# A nanobody against a gammaproteobacterial fimbrial protein

A tryptophan carried on a loop is the bulkiest residue of this site on a gammaproteobacterial fimbrial protein. The site also includes a phenylalanine pair, aliphatic side chains on strands, and loops rich in polar residues.

Target: MEAWITGKRVSLWWVCLLAGTLLAPPPVQALNSTTVTVRVMVLGPPCTINNNQIIEVDFGEVITTRLDGSHYWQPINYNLNCAGANSNALRLQIRGEETTFFKGGLQTDRSDLGIIIVSDGKLMPVNNWLNFTYPTEPRIHAVPIKKTSAVLSGGSFSAGATMVVDYQ

Starting nanobody: QVQLVESGGGLVQPGRSLRLSCAASGYSGDPVFMAWYRQAPGKQRELVASIIEDEYRNYADSVKGRFTISRDNGKNTVYLQMNSLKPEDTAVYYCNVFGYDYWGQGTQVTVSS

Computed backbone of the complex, before any changes:
């Protein structure tokens, strides 16, 4: 009779349930509202950049662990009308606050998050002039990067810059 | 046309080293971005290491401290030095330039006893 009391079996259900809870995936952080606002400015030529409208670059939602230069390449779309210019030899600059962790990068409102500017596959450092011959406009992309050691929290980010056109 | 040729893969024992090379051609100037990706059977292609210019290097957590990305100045060649190789490093390794548009054929790395 006492052997029946000691014969109580632990349910295999309980063992299986406990075994099924071993792994949680590591947390993935996302930035939910990611934009770069590019104001326009013309110094010498009678040009109009983007019909005098602000250029908006929207990265949408980005995964913070993917901010390594390989993801979220976005064009900086603009048009340029320089009818009446005295010369087609022009230059273009993206003007803004430079990052501390990447020479020539555009600083965002996050200290460990920057934007690199790329023209036709080559680095276009902020505050540096790029020469071009109108009407061939440089193809420009913005790419978010983080400081390599940084762990970014979720939320939003933004950055501001000015596109400047001038004679060479 | 951009062309990428990976080399240096092979079969090695755990704990050993390999050095991968990628020669890139068919574009003007030095590309701003060069990277190594890998794809194990049945898995998505993942970033292993990237280099922007010659200063900014990024690594997957699984390879930090073991792998080193580098590039030749004035040449369009990127390298991946892979030390202390583990069986989970077994994959086809691909190089990439200009972000997402250009891929090589890949080189097989197999780490097995």
């Amino acid at each position: 009779m006492e052997a029946w009391i000691t014969g109580k079996r632990v349910s295999l259900w309980w063992v299986c349930l406990l075994a099924g809870t071993l792994l949680a995936p590591p947390p993935v952080q996302a930035l939910n509202s990611t934009t770069v606002t590019v104001r326009v400015m013309v110094l010498g030529p009678p040009c109009t950049i983007n019909n005098n409208q602000i250029i908006e670059v929207d990265f949408g939602e980005v995964i913070t662990t993917r901010l390594d230069g390989s993801h979220y390449w976005q064009p900086i779309n603009y048009n340029l009308n320089c009818a009446g210019a005295n010369s087609n030899a022009l230059r273009l600059q993206i003007r803004g606050e430079e990052t501390t962790f990447f020479k020539g990068g555009l600083q965002t409102d996050r200290s460990d998050l920057g934007i690199i500017i790329v023209s036709d596959g080559k680095l276009m450092p902020v505050n540096n002039w790029l020469n071009f011959t109108y009407p061939t406009e440089p193809r420009i992309h913005a790419v978010p990067i983080k400081k390599t050691s940084a762990v970014l929290s979720g939320g939003s980010f933004s950055a501001g810059a000015t596109m400047v056109v001038d004679y060479q | 046309q951009v062309q990428l040729v990976e080399s240096g893969g092979g079969l090695v024992q755990p704990g050993r080293s390999l050095r991968l090379s990628c020669a890139a051609s068919g574009y003007s100037g030095d590309p701003v971005f060069m990277a190594w990706y890998r794809q194990a059977p049945g898995k998505q292609r993942e970033l292993v290491a990237s280099i922007i210019e010659d200063e900014y290097r990024n690594y997957a957590d699984s390879v930090k401290g073991r792998f080193t990305i580098s590039r030749d100045n004035g040449k369009n060649t990127v390298y991946l030095q892979m030390n202390s190789l583990k069986p989970e490093d077994t994959a086809v390794y691909y190089c990439n330039v200009f972000g997402y548009d250009y891929w090589g054929q890949g080189t097989q790395v197999t780490v097995s006893s």

All structures and binding effects here are computed predictions, not laboratory measurements. Numbering runs sequentially along each chain and follows no antibody scheme.

Initially, binder V32 in CDR1 lies against target V118, G121, K122 and L123, with a backbone-to-backbone hydrogen bond to G121. CDR2 covers target F102 and its surroundings, while CDR3 reaches G121. Each step modifies the template, meaning the best design so far. Substitutions always refer to the binder.

## Around the target's glycine loops

Step 1, S28→G + R57→G + F98→Y, is strongly disfavored by the calculation. In the template, S28 (CDR1) grazes target K122, R57 (CDR2) grazes T148, and F98 (CDR3) rests on G121. The variant has no reliable pose. The new glycines may loosen the loops, but their effect cannot be separated from the tyrosine's.

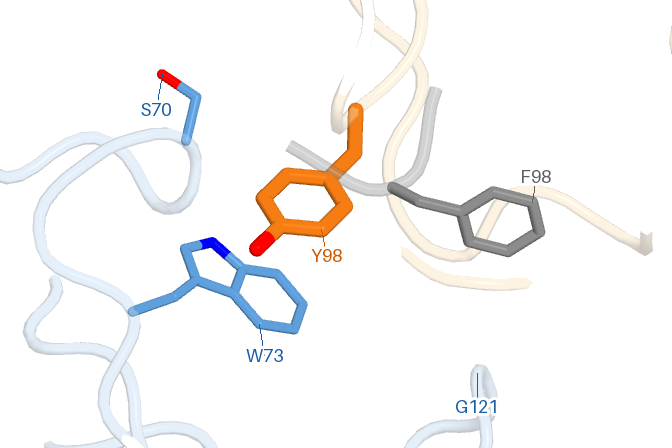
F98→Y near target S70, W73 and G121, with the old side chain gray, the new one orange and target residues blue. Only one of the repeated predictions is pictured each time, with dashes for its possible hydrogen bonds; a bond that most other predictions lack is treated as absent in the text.

Step 2, S28→R + G29→R + Y100→N, underperforms badly in silico. Binder S28 and G29 only skim target K122, and Y100 in CDR3 has no consistent partner. Arginines beside a lysine could be repelled, although the model cannot place this variant well enough to tell.

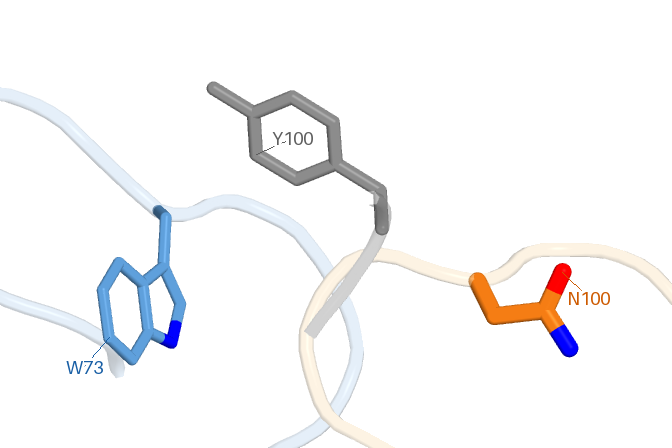
Y100→N shown with target W73.

Step 3, I52→L + N58→D, is expected to reduce affinity sharply, and it yields no trustworthy pose. In the template's CDR2, I52 meets the hydrophobic target residues F102 and I116, while N58 lies against D68. Setting one carboxylate beside another is a plausible cause, though it is not tested alone.

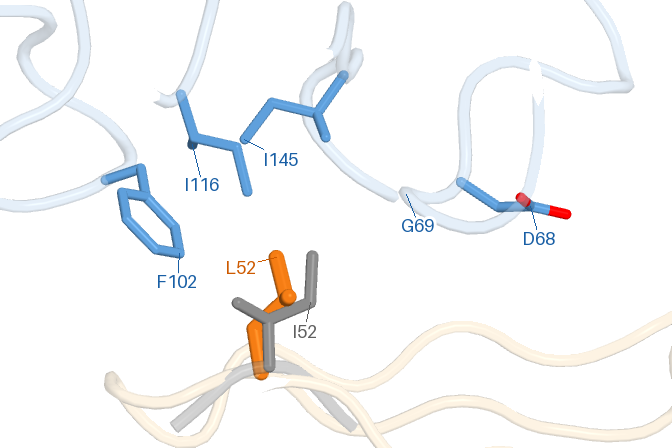
I52→L, with the variant laid onto the earlier design's pose, among target D68, G69, F102, I116 and I145.

In step 4, G29→L + D30→S + F33→L is predicted to be very harmful. These CDR1 substitutions remove a flexible glycine, an acid near target K122, and the ring covering target G69 and S70. Any of them could matter, and the resulting pose is too uncertain to say which.

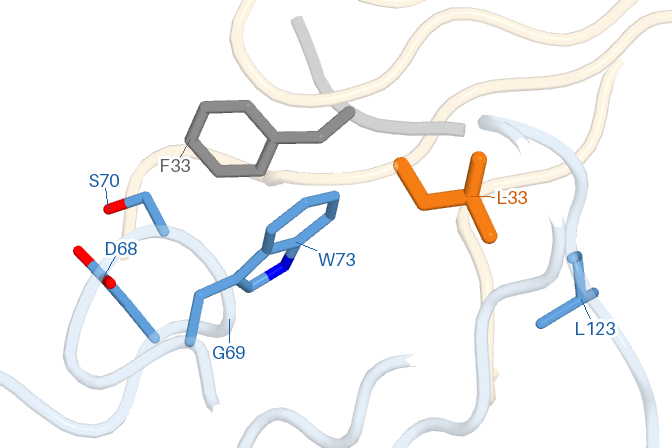
F33→L near target D68, G69, S70, W73 and L123.

## The rims of the site: target K146, W73 and K122

Step 5, Y56→Q + F98→R, is favored by the calculation and becomes the template. In CDR2, Q56 keeps the tyrosine's hydrogen bond to the target K146 backbone and its contact with F102, but gives up D68, I145 and T148. R98 leaves G121 for target W73, whose aromatic face can suit an arginine's flat, positive tip. Binder V32 also reaches W73, and E53 and E55 reach F102, while I52 loses I116. The gain may reflect this broader reseating.

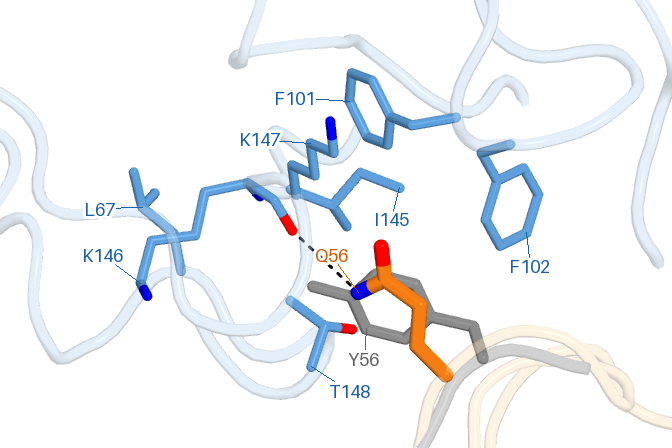
Y56→Q among target L67, F101, F102, I145, K146, K147 and T148.

Step 6, S28→T + D54→N, underperforms in silico. T28 turns a glancing contact with target K122 into a backbone hydrogen bond, while position 54 in CDR2 has no stable partner before or after. Binder V32 loses target W73, which may outweigh the new bond.

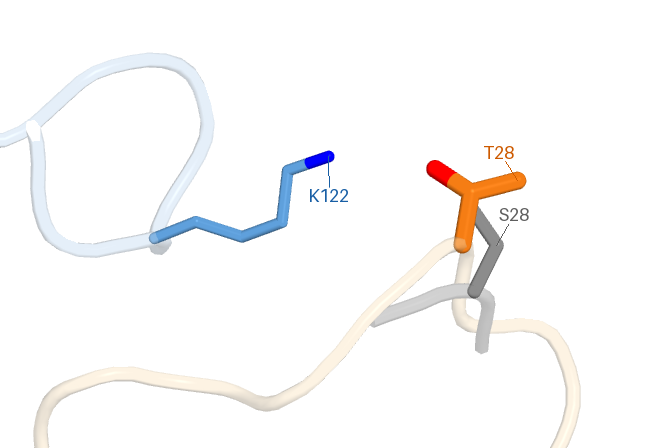
S28→T beside target K122.

Step 7, N58→S + G99→D, is expected to enhance affinity, and both substitutions are kept. S58 stays against target D68 but loses the asparagine's bond to its backbone. In CDR3, G99 only brushed target W73 and G121, whereas D99 nestles against both, hydrogen-bonds to the G121 backbone and forms a salt bridge with R139. Binder Y100 also engages R139, and S28 gains a backbone hydrogen bond with K122. The charge pairing is an appealing explanation, though S58 may contribute.

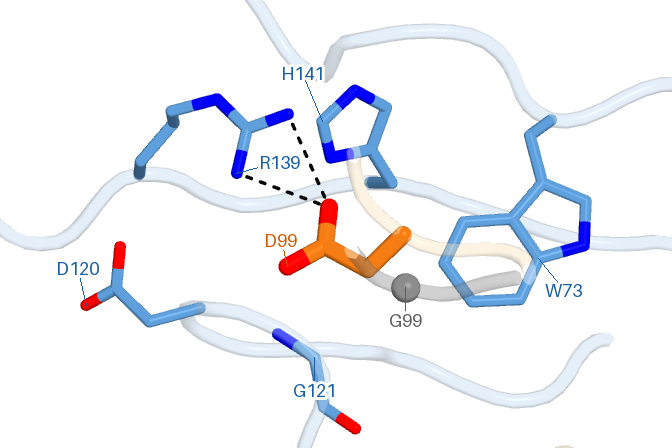
G99→D among target W73, D120, G121, R139 and H141.

## The hydrophobic patch at target F102 and L123

For step 8, P31→H + E53→W, the calculation gives a strongly unfavorable result and no dependable pose. Binder P31 in CDR1 hardly reaches target G121, while E53 lies against F102 and L123. Tryptophan might seem suited to those neighbors, but it may be too bulky, or losing proline may disturb CDR1.

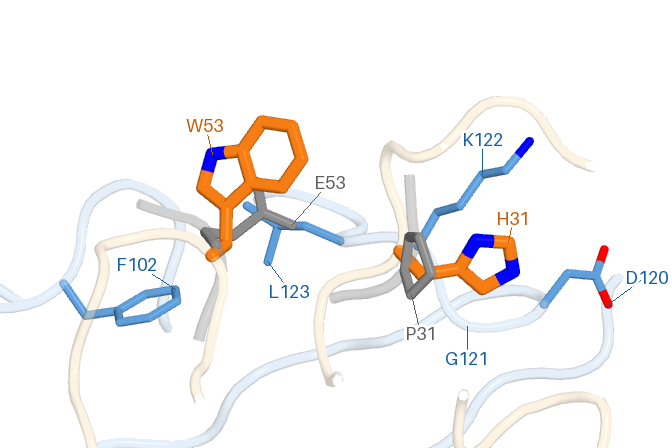
E53→W and P31→H near target F102, D120, G121, K122 and L123.

Step 9, Y27→F + P31→F + V32→F, is predicted to be harmful. Without its hydroxyl, CDR1 residue 27 trades hydrogen bonds to the target D120 and G121 backbone for contact with G121 and K122. F31 remains peripheral. F32 keeps the G121 backbone bond and extends to F102 and I116, and binder Y100 gains D120. However, binder E53 and E55 lose F102, and Q56 loses its K146 bond, suggesting that extra bulk in CDR1 displaces CDR2.

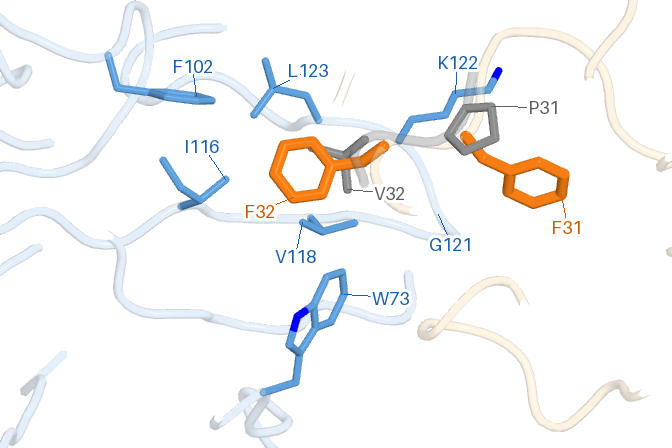
V32→F and P31→F with target W73, F102, I116, V118, G121, K122 and L123.

Step 10, V32→M + R98→F, underperforms by a wide margin in silico. Both outgoing residues touch target W73. V32 also fits against V118 and L123, and R98 here hydrogen-bonds to the S70 backbone, which a phenylalanine side chain cannot do. With no credible pose, neither substitution can be singled out.

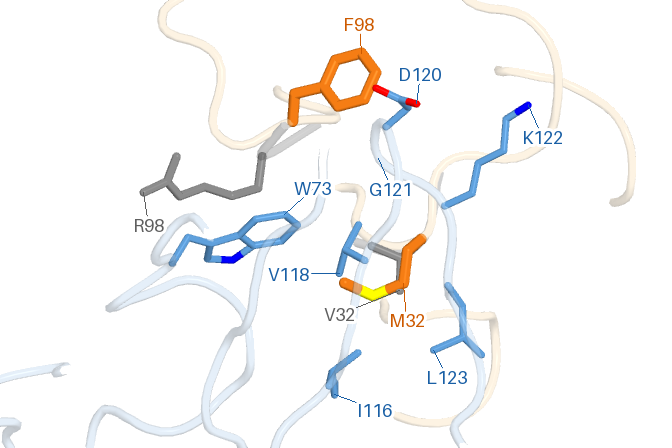
V32→M and R98→F with target W73, I116, V118, D120, G121, K122 and L123.

Step 11, P31→F + I52→L + D54→N, is predicted to be helpful and supplies the new template. F31, like proline, just skirts target G121. L52 keeps F102 and exchanges D68 and G69 for I145, a better chemical match. Unlike the unengaged aspartate, N54 touches F102 and hydrogen-bonds to the F101 backbone. Binder Q56 gains a bond to T148, while E53 loses F102 and V32 loses packing against G121 and K122. Each of these substitutions has appeared in a losing combination, so their value seems to depend on context.

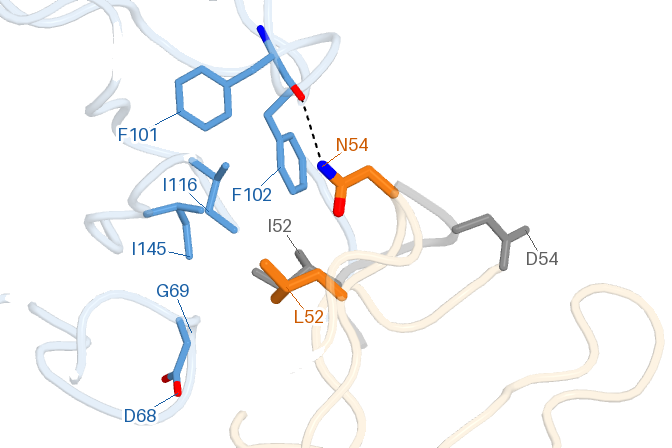
I52→L and D54→N among target D68, G69, F101, F102, I116 and I145.

Step 12, S28→T + E53→I, is expected to reduce affinity. I53 adds target F102 to the glutamate's contact with L123, and binder V32 regains K122. But T28 lacks the serine's backbone bond with K122, and binder D99 loses its salt bridge to R139. These polar losses may cost more than the hydrophobic contact returns.

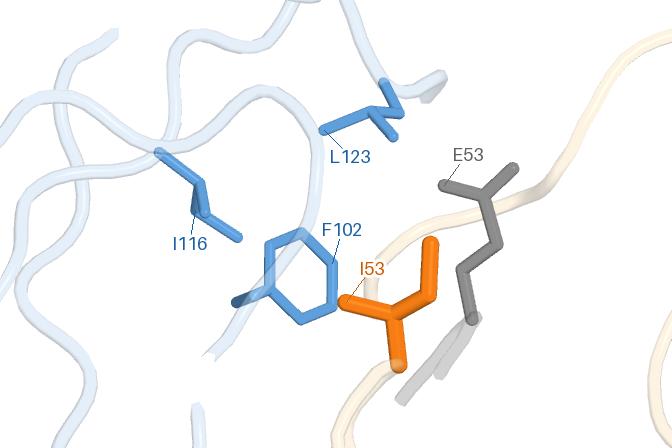
E53→I near target F102, I116 and L123.

## The target loop from D68 to W73

The calculation strongly disfavors step 13, S58→Y + R98→I. Y58 still touches target D68 but lacks the hydrogen bond that S58 makes in this template. I98 contacts S70 and W73, yet has no positive charge to offer the tryptophan ring. Binder V32 loses W73 and N54 loses its F101 bond, so the disruption seems to spread beyond the substituted positions.

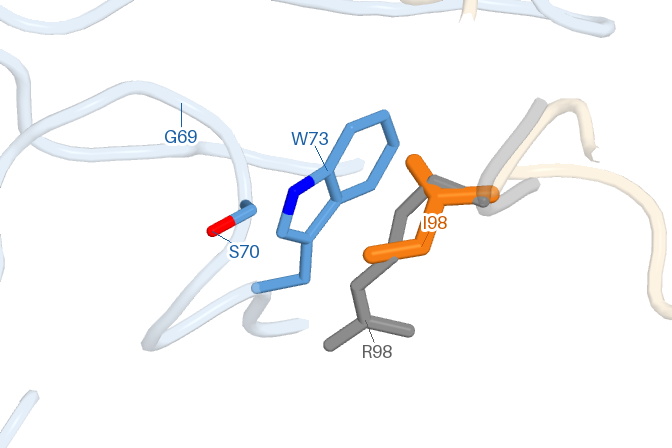
R98→I beside target G69, S70 and W73.

Step 14, S28→T + V32→F + F33→Y, is predicted to be harmless but no better, so the template stands. T28 retains the bond with target K122, and F32 adds F102, I116 and I145 to the valine's contacts. Y33 keeps the ring's contacts and hydrogen-bonds to S70, as binder S50 now does, while D99 gains D120. In CDR2, L52 loses I145, E53 loses L123 and N54 loses its F101 bond. Gains and losses appear to cancel.

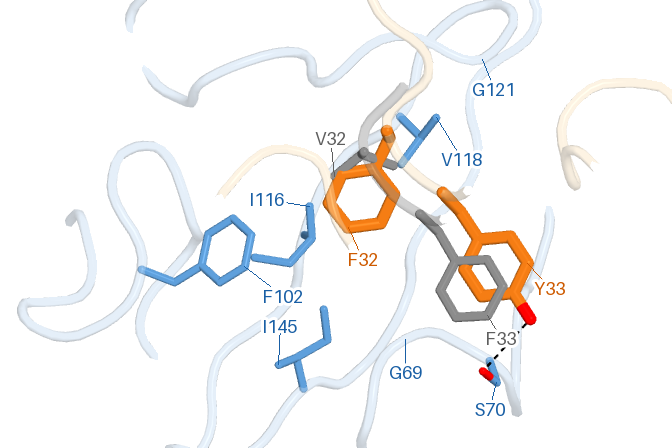
V32→F and F33→Y with target G69, S70, F102, I116, V118, G121 and I145.

Step 15, Y27→F + F33→Y, leaves predicted affinity about the same and is not retained. Either ring at 27 rests on target K122. Y33 preserves contact with G69, S70 and W73, and both it and binder S50 gain hydrogen bonds to S70. These may merely replace bonds to water.

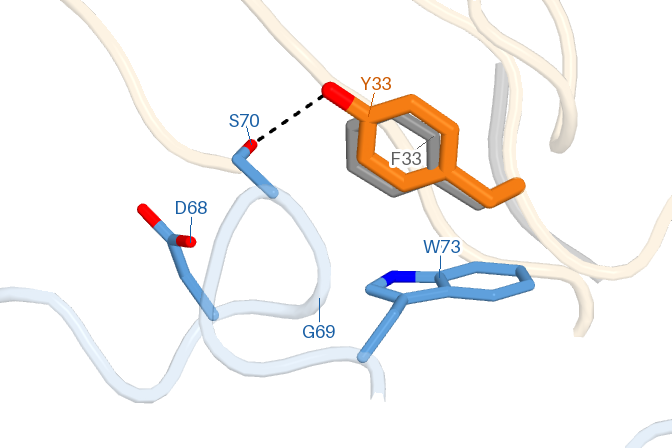
F33→Y near target D68, G69, S70 and W73.

## The whole interface

The best design comes from step 11 and carries P31→F + I52→L + D54→N + Y56→Q + N58→S + F98→R + G99→D. It greatly outperforms the start in silico, and its interface is modelled with confidence.

Final nanobody: QVQLVESGGGLVQPGRSLRLSCAASGYSGDFVFMAWYRQAPGKQRELVASILENEQRSYADSVKGRFTISRDNGKNTVYLQMNSLKPEDTAVYYCNVRDYDYWGQGTQVTVSS

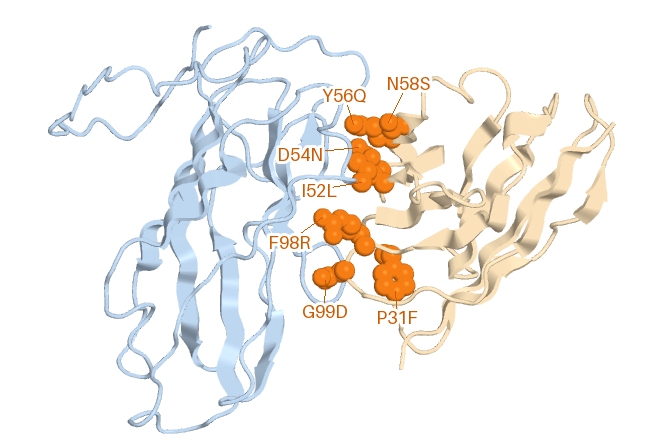
The final complex, with the target pale blue, the binder pale orange and side chains that differ from the start as orange spheres.

The predictions favor a compact hydrophobic center with polar links around it. In CDR1, valine at 32 suffices to meet target W73, V118 and L123 while its backbone pairs with G121. Phenylalanine there adds contacts without an evident net gain. An aromatic ring at 33 covers target G69, S70 and W73, and its hydroxyl appears optional.

In CDR2, the favored combination puts leucine at 52 against target F102 and I145, amides at 54 and 56 to bond with the F101 and K146 backbone, and a small serine at 58 beside D68. In CDR3, it places arginine at 98 against target W73 and aspartate at 99 opposite R139.

The calculations discourage combinations that put an acid or a large ring at 58, arginines near target K122, hydrophobic residues at 53, or an uncharged replacement for R98. Because the substitutions come in groups, these preferences are inferences. Above all, the predictions favor added contacts that leave the neighboring loops' polar links intact.